# Mutating a minibinder against dTDP-4-dehydrorhamnose 3,5-epimerase

Our target is a bacterial dTDP-4-dehydrorhamnose 3,5-epimerase.

Target sequence: MGIVGALFQPLAVIPTPGGPVLHMLRPHSPLLPDFTAGFGEIYFSEVLPGAVKAWKRHSRQTQLFAVPRGLLKIVLYDDRPGSPTRGVLCELALGRPEHYGLLRIPVGVWYGFTALGEEAALICNCADIPHDPAEGERRPPDDPAIPYAWESAAQSGER

Starting minibinder: LEALLARWEARVDSLSAADRRTFPRVRAAAPLLLDLIRETGVPGARIRGRFEDDSGRVVARLDVSFRRNPDNPDDIRFESAELRLAGGSALSLN

In silico complex, binder last:
Amino acid sequence: MGIVGALFQPLAVIPTPGGPVLHMLRPHSPLLPDFTAGFGEIYFSEVLPGAVKAWKRHSRQTQLFAVPRGLLKIVLYDDRPGSPTRGVLCELALGRPEHYGLLRIPVGVWYGFTALGEEAALICNCADIPHDPAEGERRPPDDPAIPYAWESAAQSGER
Amino acid sequence: LEALLARWEARVDSLSAADRRTFPRVRAAAPLLLDLIRETGVPGARIRGRFEDDSGRVVARLDVSFRRNPDNPDDIRFESAELRLAGGSALSLN
């Protein structure tokens, strides 16, 4: 992904009669902090077709995203002072059917996302510390300091 | 990916004098980006980056898009690749 600390682990999709089993958190994942010592919180977030949710950055909390339903375009931007990859922007698809895996978004990295296609995308976030609004930052999707332009509503079918 | 970098390196002598002097900084930074791409299992991504000199001036810009072969994860195919140097030179897949 070109950003130090941002990692992706492919996850298994196990076919079974009546529908697949989707792996998620497993012991000894190279992406995870030691969740056996504790965990923050796990929650789901839904992204409706055409919705853009950007930009957010955390100073303490690590995000581990999986998309078990739908497909998400996610954009990462590294503006961390002193980072070897400062100024790098990466965009990728996350979700099913071809991109199912666990994405680690490191502390200090900007991220934003939108649902691709006509189906809502469901995010499962496995955070390493509980939610704390004091460590979160937000910027508008069109913030000129972040070198990325989201597609207009005219292209998404958002009405 | 190593093949793309080797192809660009072979063209260094055809760059402008200014760009020949700045290319070593790009070459020094490229292995980190290569290792980050290689170490992840991501099926595909687009990466845009900037290279700076010691004074913080942008000396090059990189824009690459790649996909991973699902049947052979070590087989990475670049769909697009461009390196623009501040002196006006540009290097691409072709």
């Amino acid at each position: 992904m070109g950003i130090v600390g941002a990692l992706f682990q492919p996850l298994a999709v196990i076919p079974t009669p009546g529908g697949p089993v989707l792996h998620m958190l497993r012991p000894h994942s190279p992406l995870l902090p030691d969740f056996t010592a504790g965990f923050g919180e796990i929650y789901f977030s839904e992204v409706l077709p055409g919705a853009v949710k950007a930009w957010k950055r955390h100073s303490r909390q690590t995000q581990l995203f999986a998309v078990p339903r739908g497909l998400l375009k996610i954009v990462l931007y590294d503006d961390r002072p002193g980072s070897p990859t400062r100024g790098v922007l990466c965009e990728l698809a996350l979700g099913r059917p071809e991109h199912y895996g666990l994405l680690r978004i490191p502390v200090g990295v900007w991220y934003g996302f939108t649902a691709l296609g006509e189906e809502a995308a469901l995010i499962c976030n496995c955070a390493d510390i509980p939610h704390d609004p004091a460590e979160g930052e937000r910027r508008p999707p069109d913030d000129p300091a972040i070198p990325y332009a989201w597609e207009s509503a005219a292209q998404s079918g958002e009405r | 990916l190593e093949a793309l970098l080797a192809r660009w390196e072979a063209r260094v002598d055809s760059l402008s004098a200014a760009d020949r002097r700045t290319f070593p900084r790009v070459r020094a930074a490229a292995p980190l980006l290569l290792d980050l791409i290689r170490e992840t299992g991501v099926p595909g991504a687009r990466i845009r980056g900037r290279f700076e000199d010691d004074s913080g001036r942008v000396v090059a810009r990189l824009d690459v898009s790649f996909r991973r072969n699902p049947d052979n994860p070590d087989d990475i195919r670049f769909e697009s690749a461009e390196l623009r140097l501040a002196g006006g030179s540009a290097l691409s897949l072709n």

Every structure and effect we discuss comes from a computed prediction of the interface, with nothing measured.

## R48W

We begin with R48W, in the binder's first strand, and predicted affinity is essentially unchanged. R48 makes a backbone hydrogen bond with target L89, rests against L89 and Y148, and forms a salt bridge with E91. Tryptophan keeps the backbone bond and those contacts, and leans on E91 instead of pairing with its charge, which may be an even trade. The starting design remains our template, the best design so far.

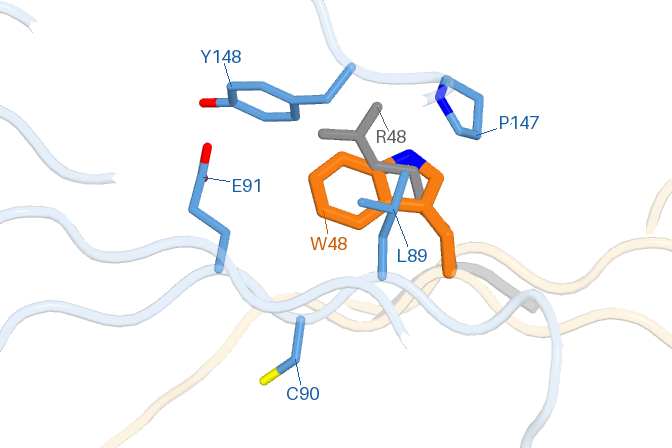
R48W near target L89, E91 and Y148, with the old side chain gray, the new one orange and target residues blue. Dashes in these pictures mark polar contacts in a single prediction; the text goes by what most predictions agree on, which may be fewer bonds.

## P43A

With P43A, the modelled interaction gets weaker. This proline sits in the loop leading into the binder's first strand, touching target F8 and H99. The alanine variant cannot be placed reliably, so we can only infer that the ring's fit or rigidity matters. We keep proline.

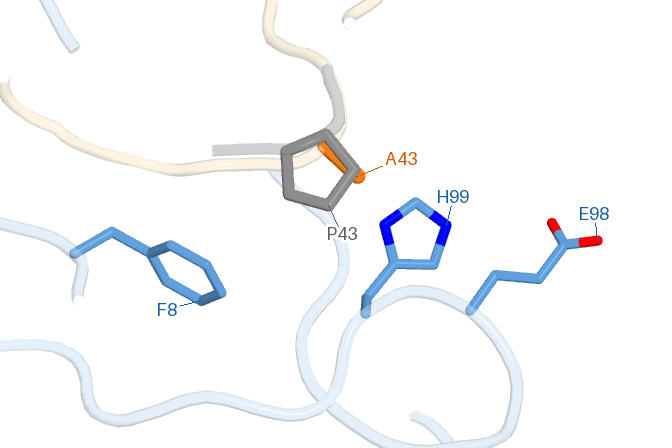
P43A laid onto the earlier design's pose, beside target F8, E98 and H99.

## L33A

L33A, in the binder's second helix, is expected to be a much stronger binder. Leucine only grazes target G2, alanine has no lasting contact, and neighbouring L32 loses its contact with target P84. The contacts don't explain the gain, though a smaller side chain might let the helix settle differently. This variant becomes the template.

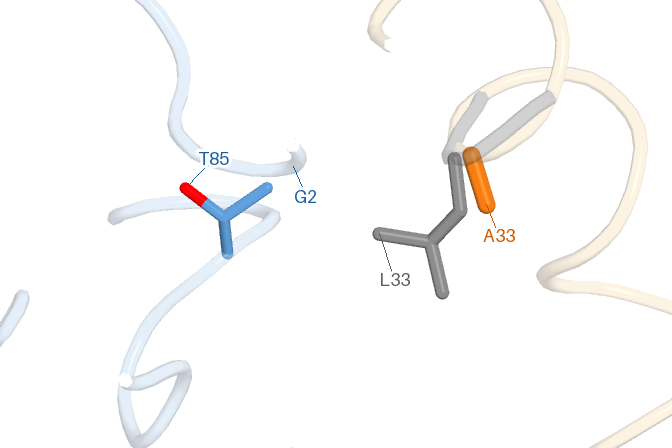
L33A with target G2 and T85.

## P43D

P43D underperforms badly in silico. Proline's contacts with target F8 and H99 give way to an uncertain binding arrangement. Aspartate frees the backbone and brings a charge toward an aromatic ring, and either could be costly. The template stands.

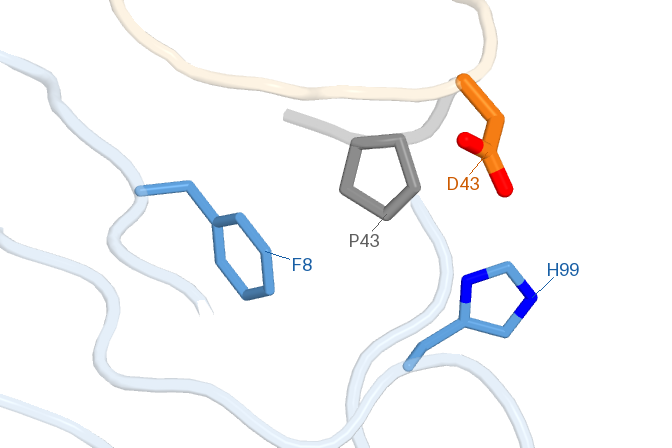
P43D with target F8 and H99.

## T40W

For T40W, predicted affinity is lower. Threonine, at the end of the binder's second helix, touches target M1 and L7, hydrogen-bonds to the backbone of M1, and pairs its own backbone with F8.

Tryptophan keeps the F8 bond, bonds to the backbone of A6 and spreads over G2, A6, L7, C90 and L92, while M1 now meets binder A33 and I37. So a wider footprint need not help: the ring seems to displace M1 from a better position. Threonine stays.

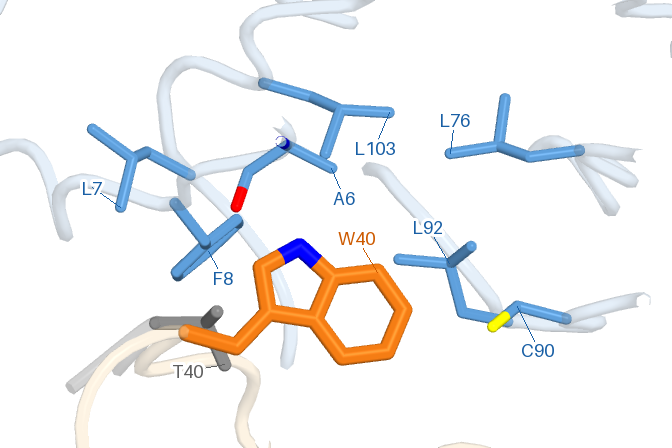
T40W among target A6, L7, F8, C90 and L92.

## L36D and V42R

Combine L36D with V42R, and the modelled interaction gets much weaker. In the template, helix residue L36 lies against target G2 and V4, and loop residue V42 against M1 and F8. The variant has no dependable placement. Both mutations put charge on a nonpolar surface, a plausible cause, but we cannot apportion the blame. Neither is kept.

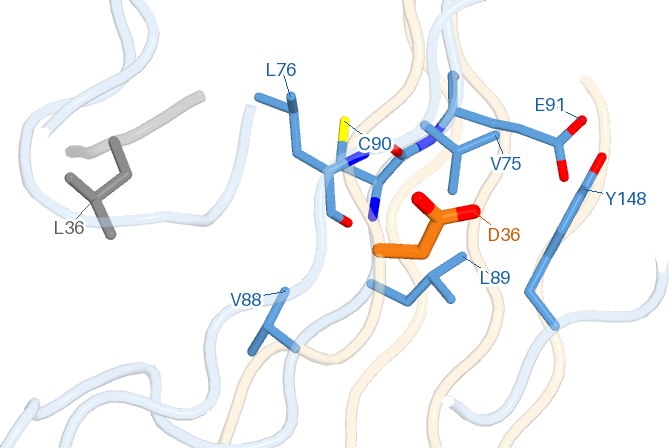
L36D laid onto the earlier design's pose, with target residues including V88, L89, C90 and E91.

## E52I

E52I, further along the binder's first strand, is expected to be a weaker binder. E52 forms a salt bridge with target R86 in the starting design, but in the present template it has no persistent target contact, and neither does isoleucine. The contacts leave this loss unexplained, and we retain glutamate.

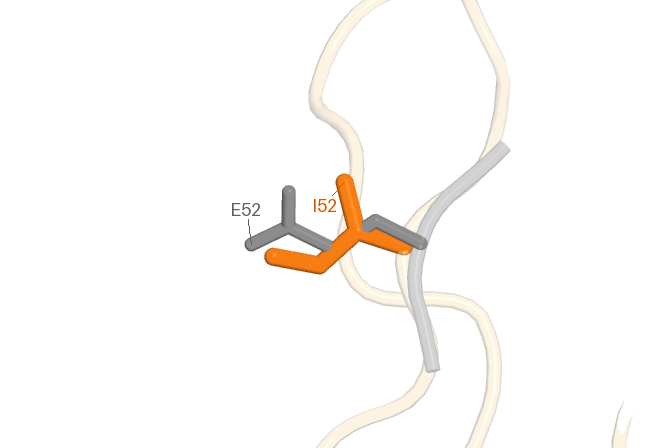
E52I, with no target residue close enough to be drawn.

## A45Y

Predicted affinity is far lower with A45Y. This alanine, early in the binder's first strand, brushes target C90, E91 and L92. With tyrosine the binder finds no convincing position, suggesting that light contact here means tight clearance rather than spare room. The template is unchanged.

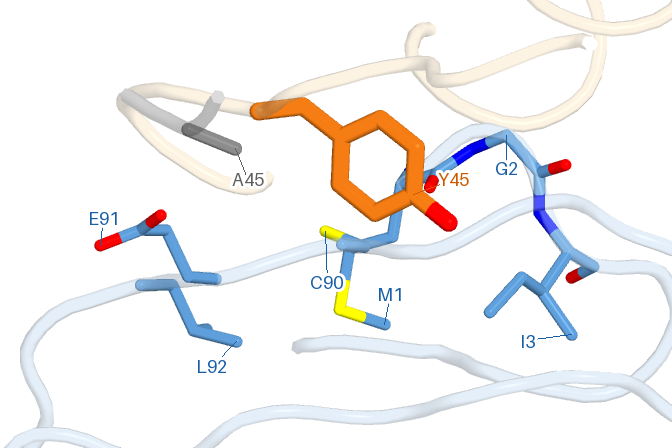
A45Y laid onto the earlier design's pose, near target M1, C90, E91 and L92.

## L36A

L36A underperforms in silico. Leucine covers target G2 and V4, whereas alanine keeps G2 but no longer reaches V4. New backbone hydrogen bonds, from A36 to target M1 and from binder R50 to target G87, apparently fail to repay the lost nonpolar contact. Leucine stays.

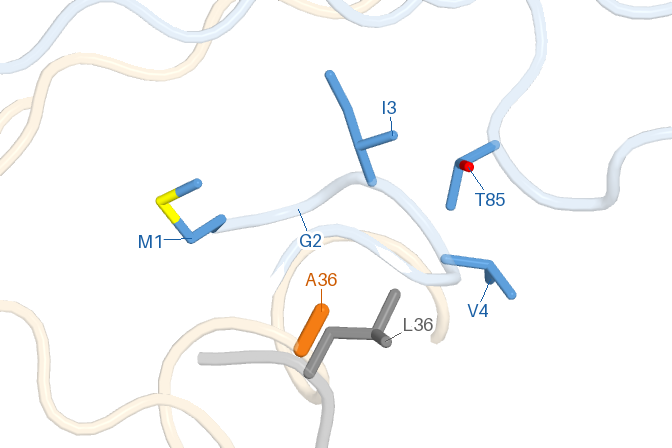
L36A with target M1, G2, I3 and V4.

## P43L

With P43L, the modelled interaction gets far weaker, and the proline's contacts with target F8 and H99 again yield to an unreliable placement. Notice that small, charged and greasy replacements all lose ground. What they have in common is the missing ring, which probably shapes the loop. We keep the template.

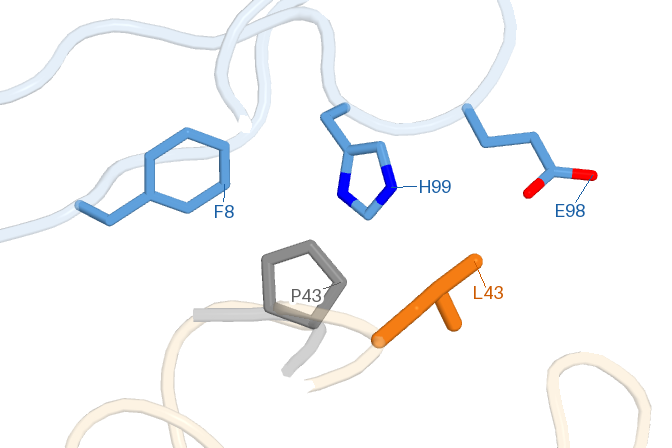
P43L with target F8, E98 and H99.

## G49K

G49K is expected to be a stronger binder. Glycine, in the binder's first strand, only skims target G87 and V88. Lysine lays its side chain against V88 and hydrogen-bonds to the backbone of R86, a natural use for a long hydrocarbon stem with a polar tip. Binder L32 also picks up target P84 and T85, and binder R50 meets P147. We take this as the new template.

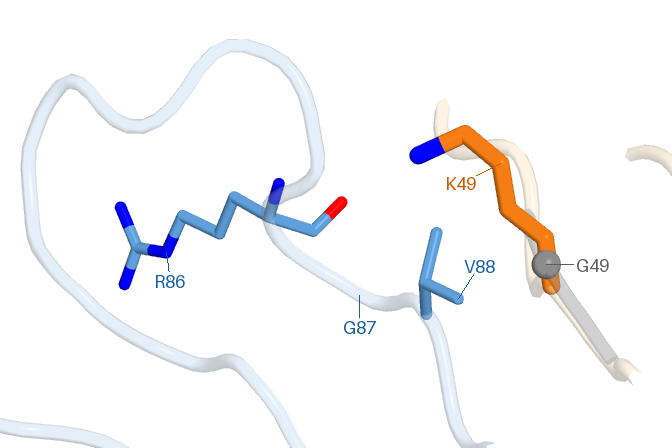
G49K with target R86, G87 and V88.

## T40L and R48K

Together, T40L and R48K give a much lower predicted affinity. L40 touches target M1 and L7 but loses threonine's hydrogen bonds to M1 and F8. K48 keeps its backbone bond and contact with L89, but loses Y148 and the E91 salt bridge. Binder L32, L36 and V42 also let go of target T85, I3 and L92, respectively. This variant alone cannot separate the two mutations, and we carry neither forward.

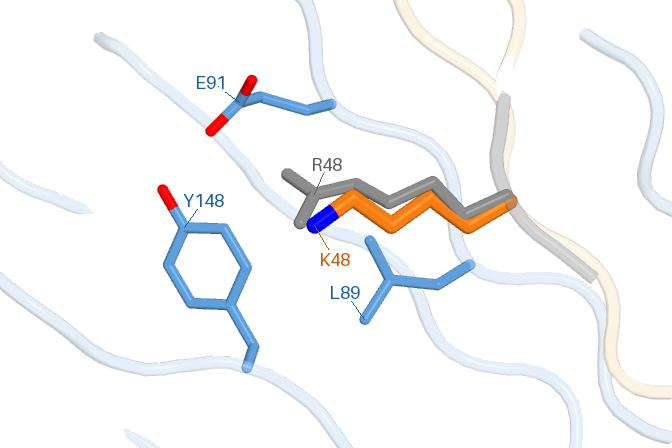
R48K in the double variant, with target L89, E91 and Y148.

## A45R

A45R underperforms by a wide margin in silico. Where alanine sits lightly beside target C90, E91 and L92, arginine leaves the binder's position in doubt. You might hope for a salt bridge to E91, but as with tyrosine, bulk is the likely obstacle. Alanine remains.

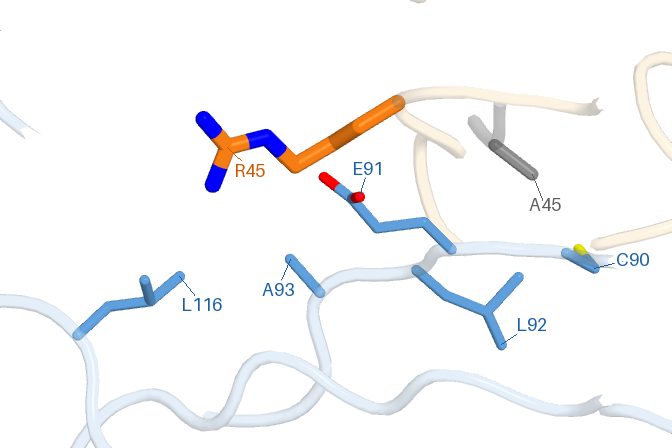
A45R with target C90, E91 and L92.

## R48K

On its own, R48K leaves the modelled interaction about the same. Lysine preserves the backbone bond and contact with target L89 and the salt bridge with E91, giving up Y148. That points to T40L, alone or in combination, as the trouble in the earlier pair. With nothing gained, the template keeps arginine.

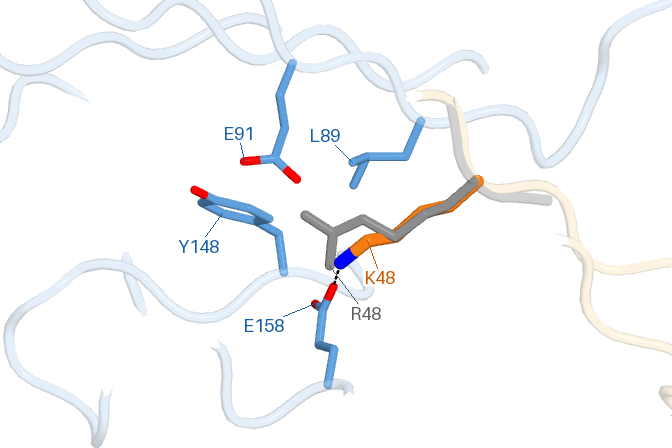
R48K with target L89, E91 and Y148.

## T40S and G44S

The variant with T40S and G44S outperforms the template in silico. Serine 40 retains threonine's hydroxyl, its contact with target M1 and its hydrogen bonds to M1 and F8. At the start of the binder's strand, G44 grazes target L92, and serine grazes H99 as well. Binder L32 loses target T85. These small shifts don't clearly explain the gain, and we cannot credit either mutation alone. Both enter the template.

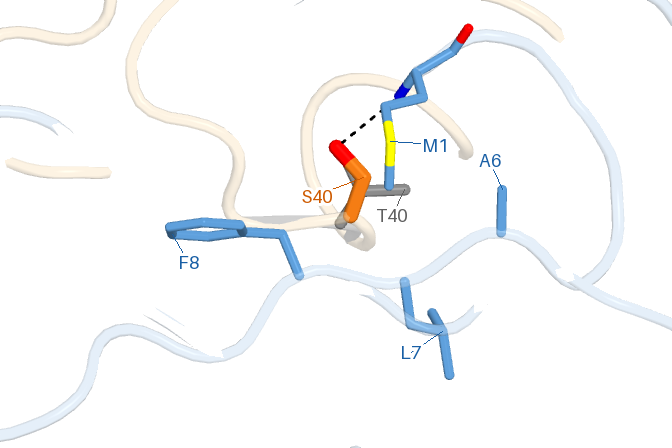
T40S with target M1, A6, L7 and F8.

## L36N

Predicted affinity is lower for L36N. Leucine now touches target G2, I3 and V4; asparagine misses I3, and binder V42 slips off target F8. A polar amide is roughly leucine's size, so together with the alanine result, this suggests the site needs both reach and nonpolar character. We keep leucine.

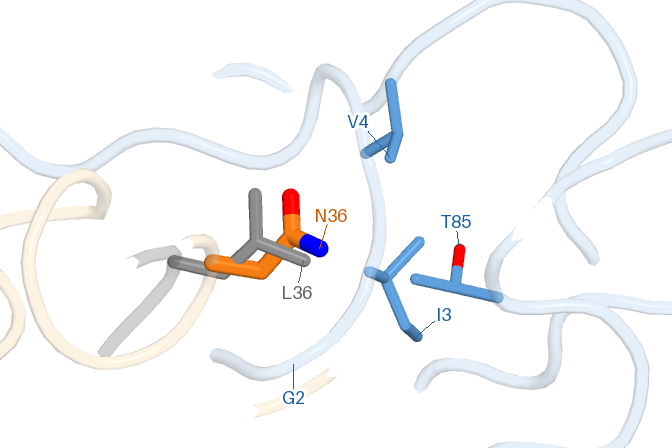
L36N with target G2, I3 and V4.

## A45W

A45W is expected to be a far weaker binder. Alanine's light contacts with target C90, E91 and L92 are replaced by tryptophan against M1. Binder L32 gains target V4 and L36 gains a backbone bond with M1, but S40 loses its hydrogen bonds to M1 and F8. The ring appears to crowd the target's N-terminus out of place, so we discard it.

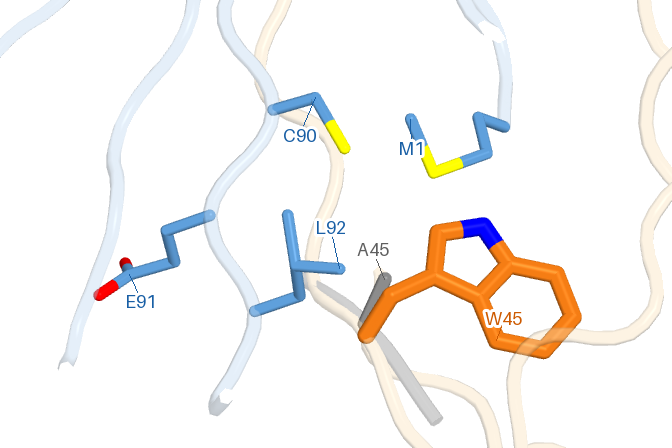
A45W with target M1, C90, E91 and L92.

## S40P

With S40P, the modelled interaction gets weaker. Proline has neither a hydroxyl nor a backbone NH, and it holds none of serine's contacts with target M1 and F8. M1 moves from binder V42 to L36 and E39, while L36 loses target G2 and V4. Binder L32 regains target T85, evidently too little to compensate. Serine stays.

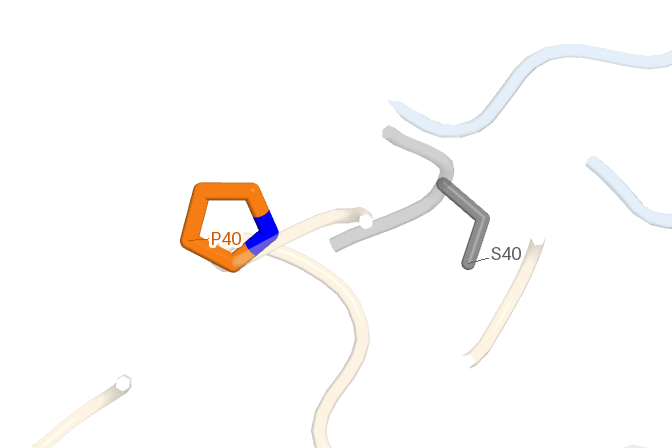
S40P with the old binder laid onto the new pose and no target residue close enough to be drawn.

## The resulting design

Our best design carries L33A, T40S, G44S and G49K. It is expected to be a much stronger binder than the starting design, and its interface is predicted with confidence.

Final sequence: LEALLARWEARVDSLSAADRRTFPRVRAAAPLALDLIRESGVPSARIRKRFEDDSGRVVARLDVSFRRNPDNPDDIRFESAELRLAGGSALSLN

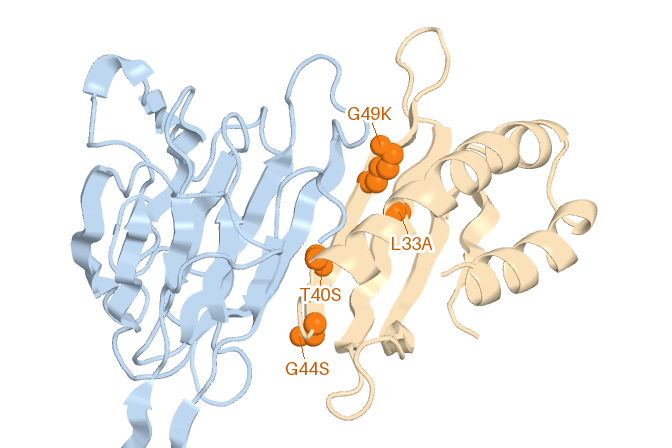
The whole final complex, with the target pale blue, the binder pale orange and side chains that differ from the start as orange spheres.

## What this target wants

The predictions favor a binder that engages two surfaces. Along the target's strand, binder R46 and R48 pair their backbones with E91 and L89, and both form salt bridges to E91. Position 48 accepts lysine or tryptophan as well, so its backbone may matter most. Position 49 benefits from lysine, which reaches V88 and the backbone of R86.

At the target's N-terminus, the predictions favor nonpolar leucine at binder position 36, with V42 and I47 against target M1. Position 40 does best with a small hydroxyl side chain, serine or threonine, and the loop with proline at 43. Alanine is preferred to leucine at 33, and serine at 44 is supported only alongside S40.

The changes to avoid, on these predictions, are bulk at 45, large nonpolar residues or proline at 40, a shortened or polar side chain at 36, replacing P43, and isoleucine at 52.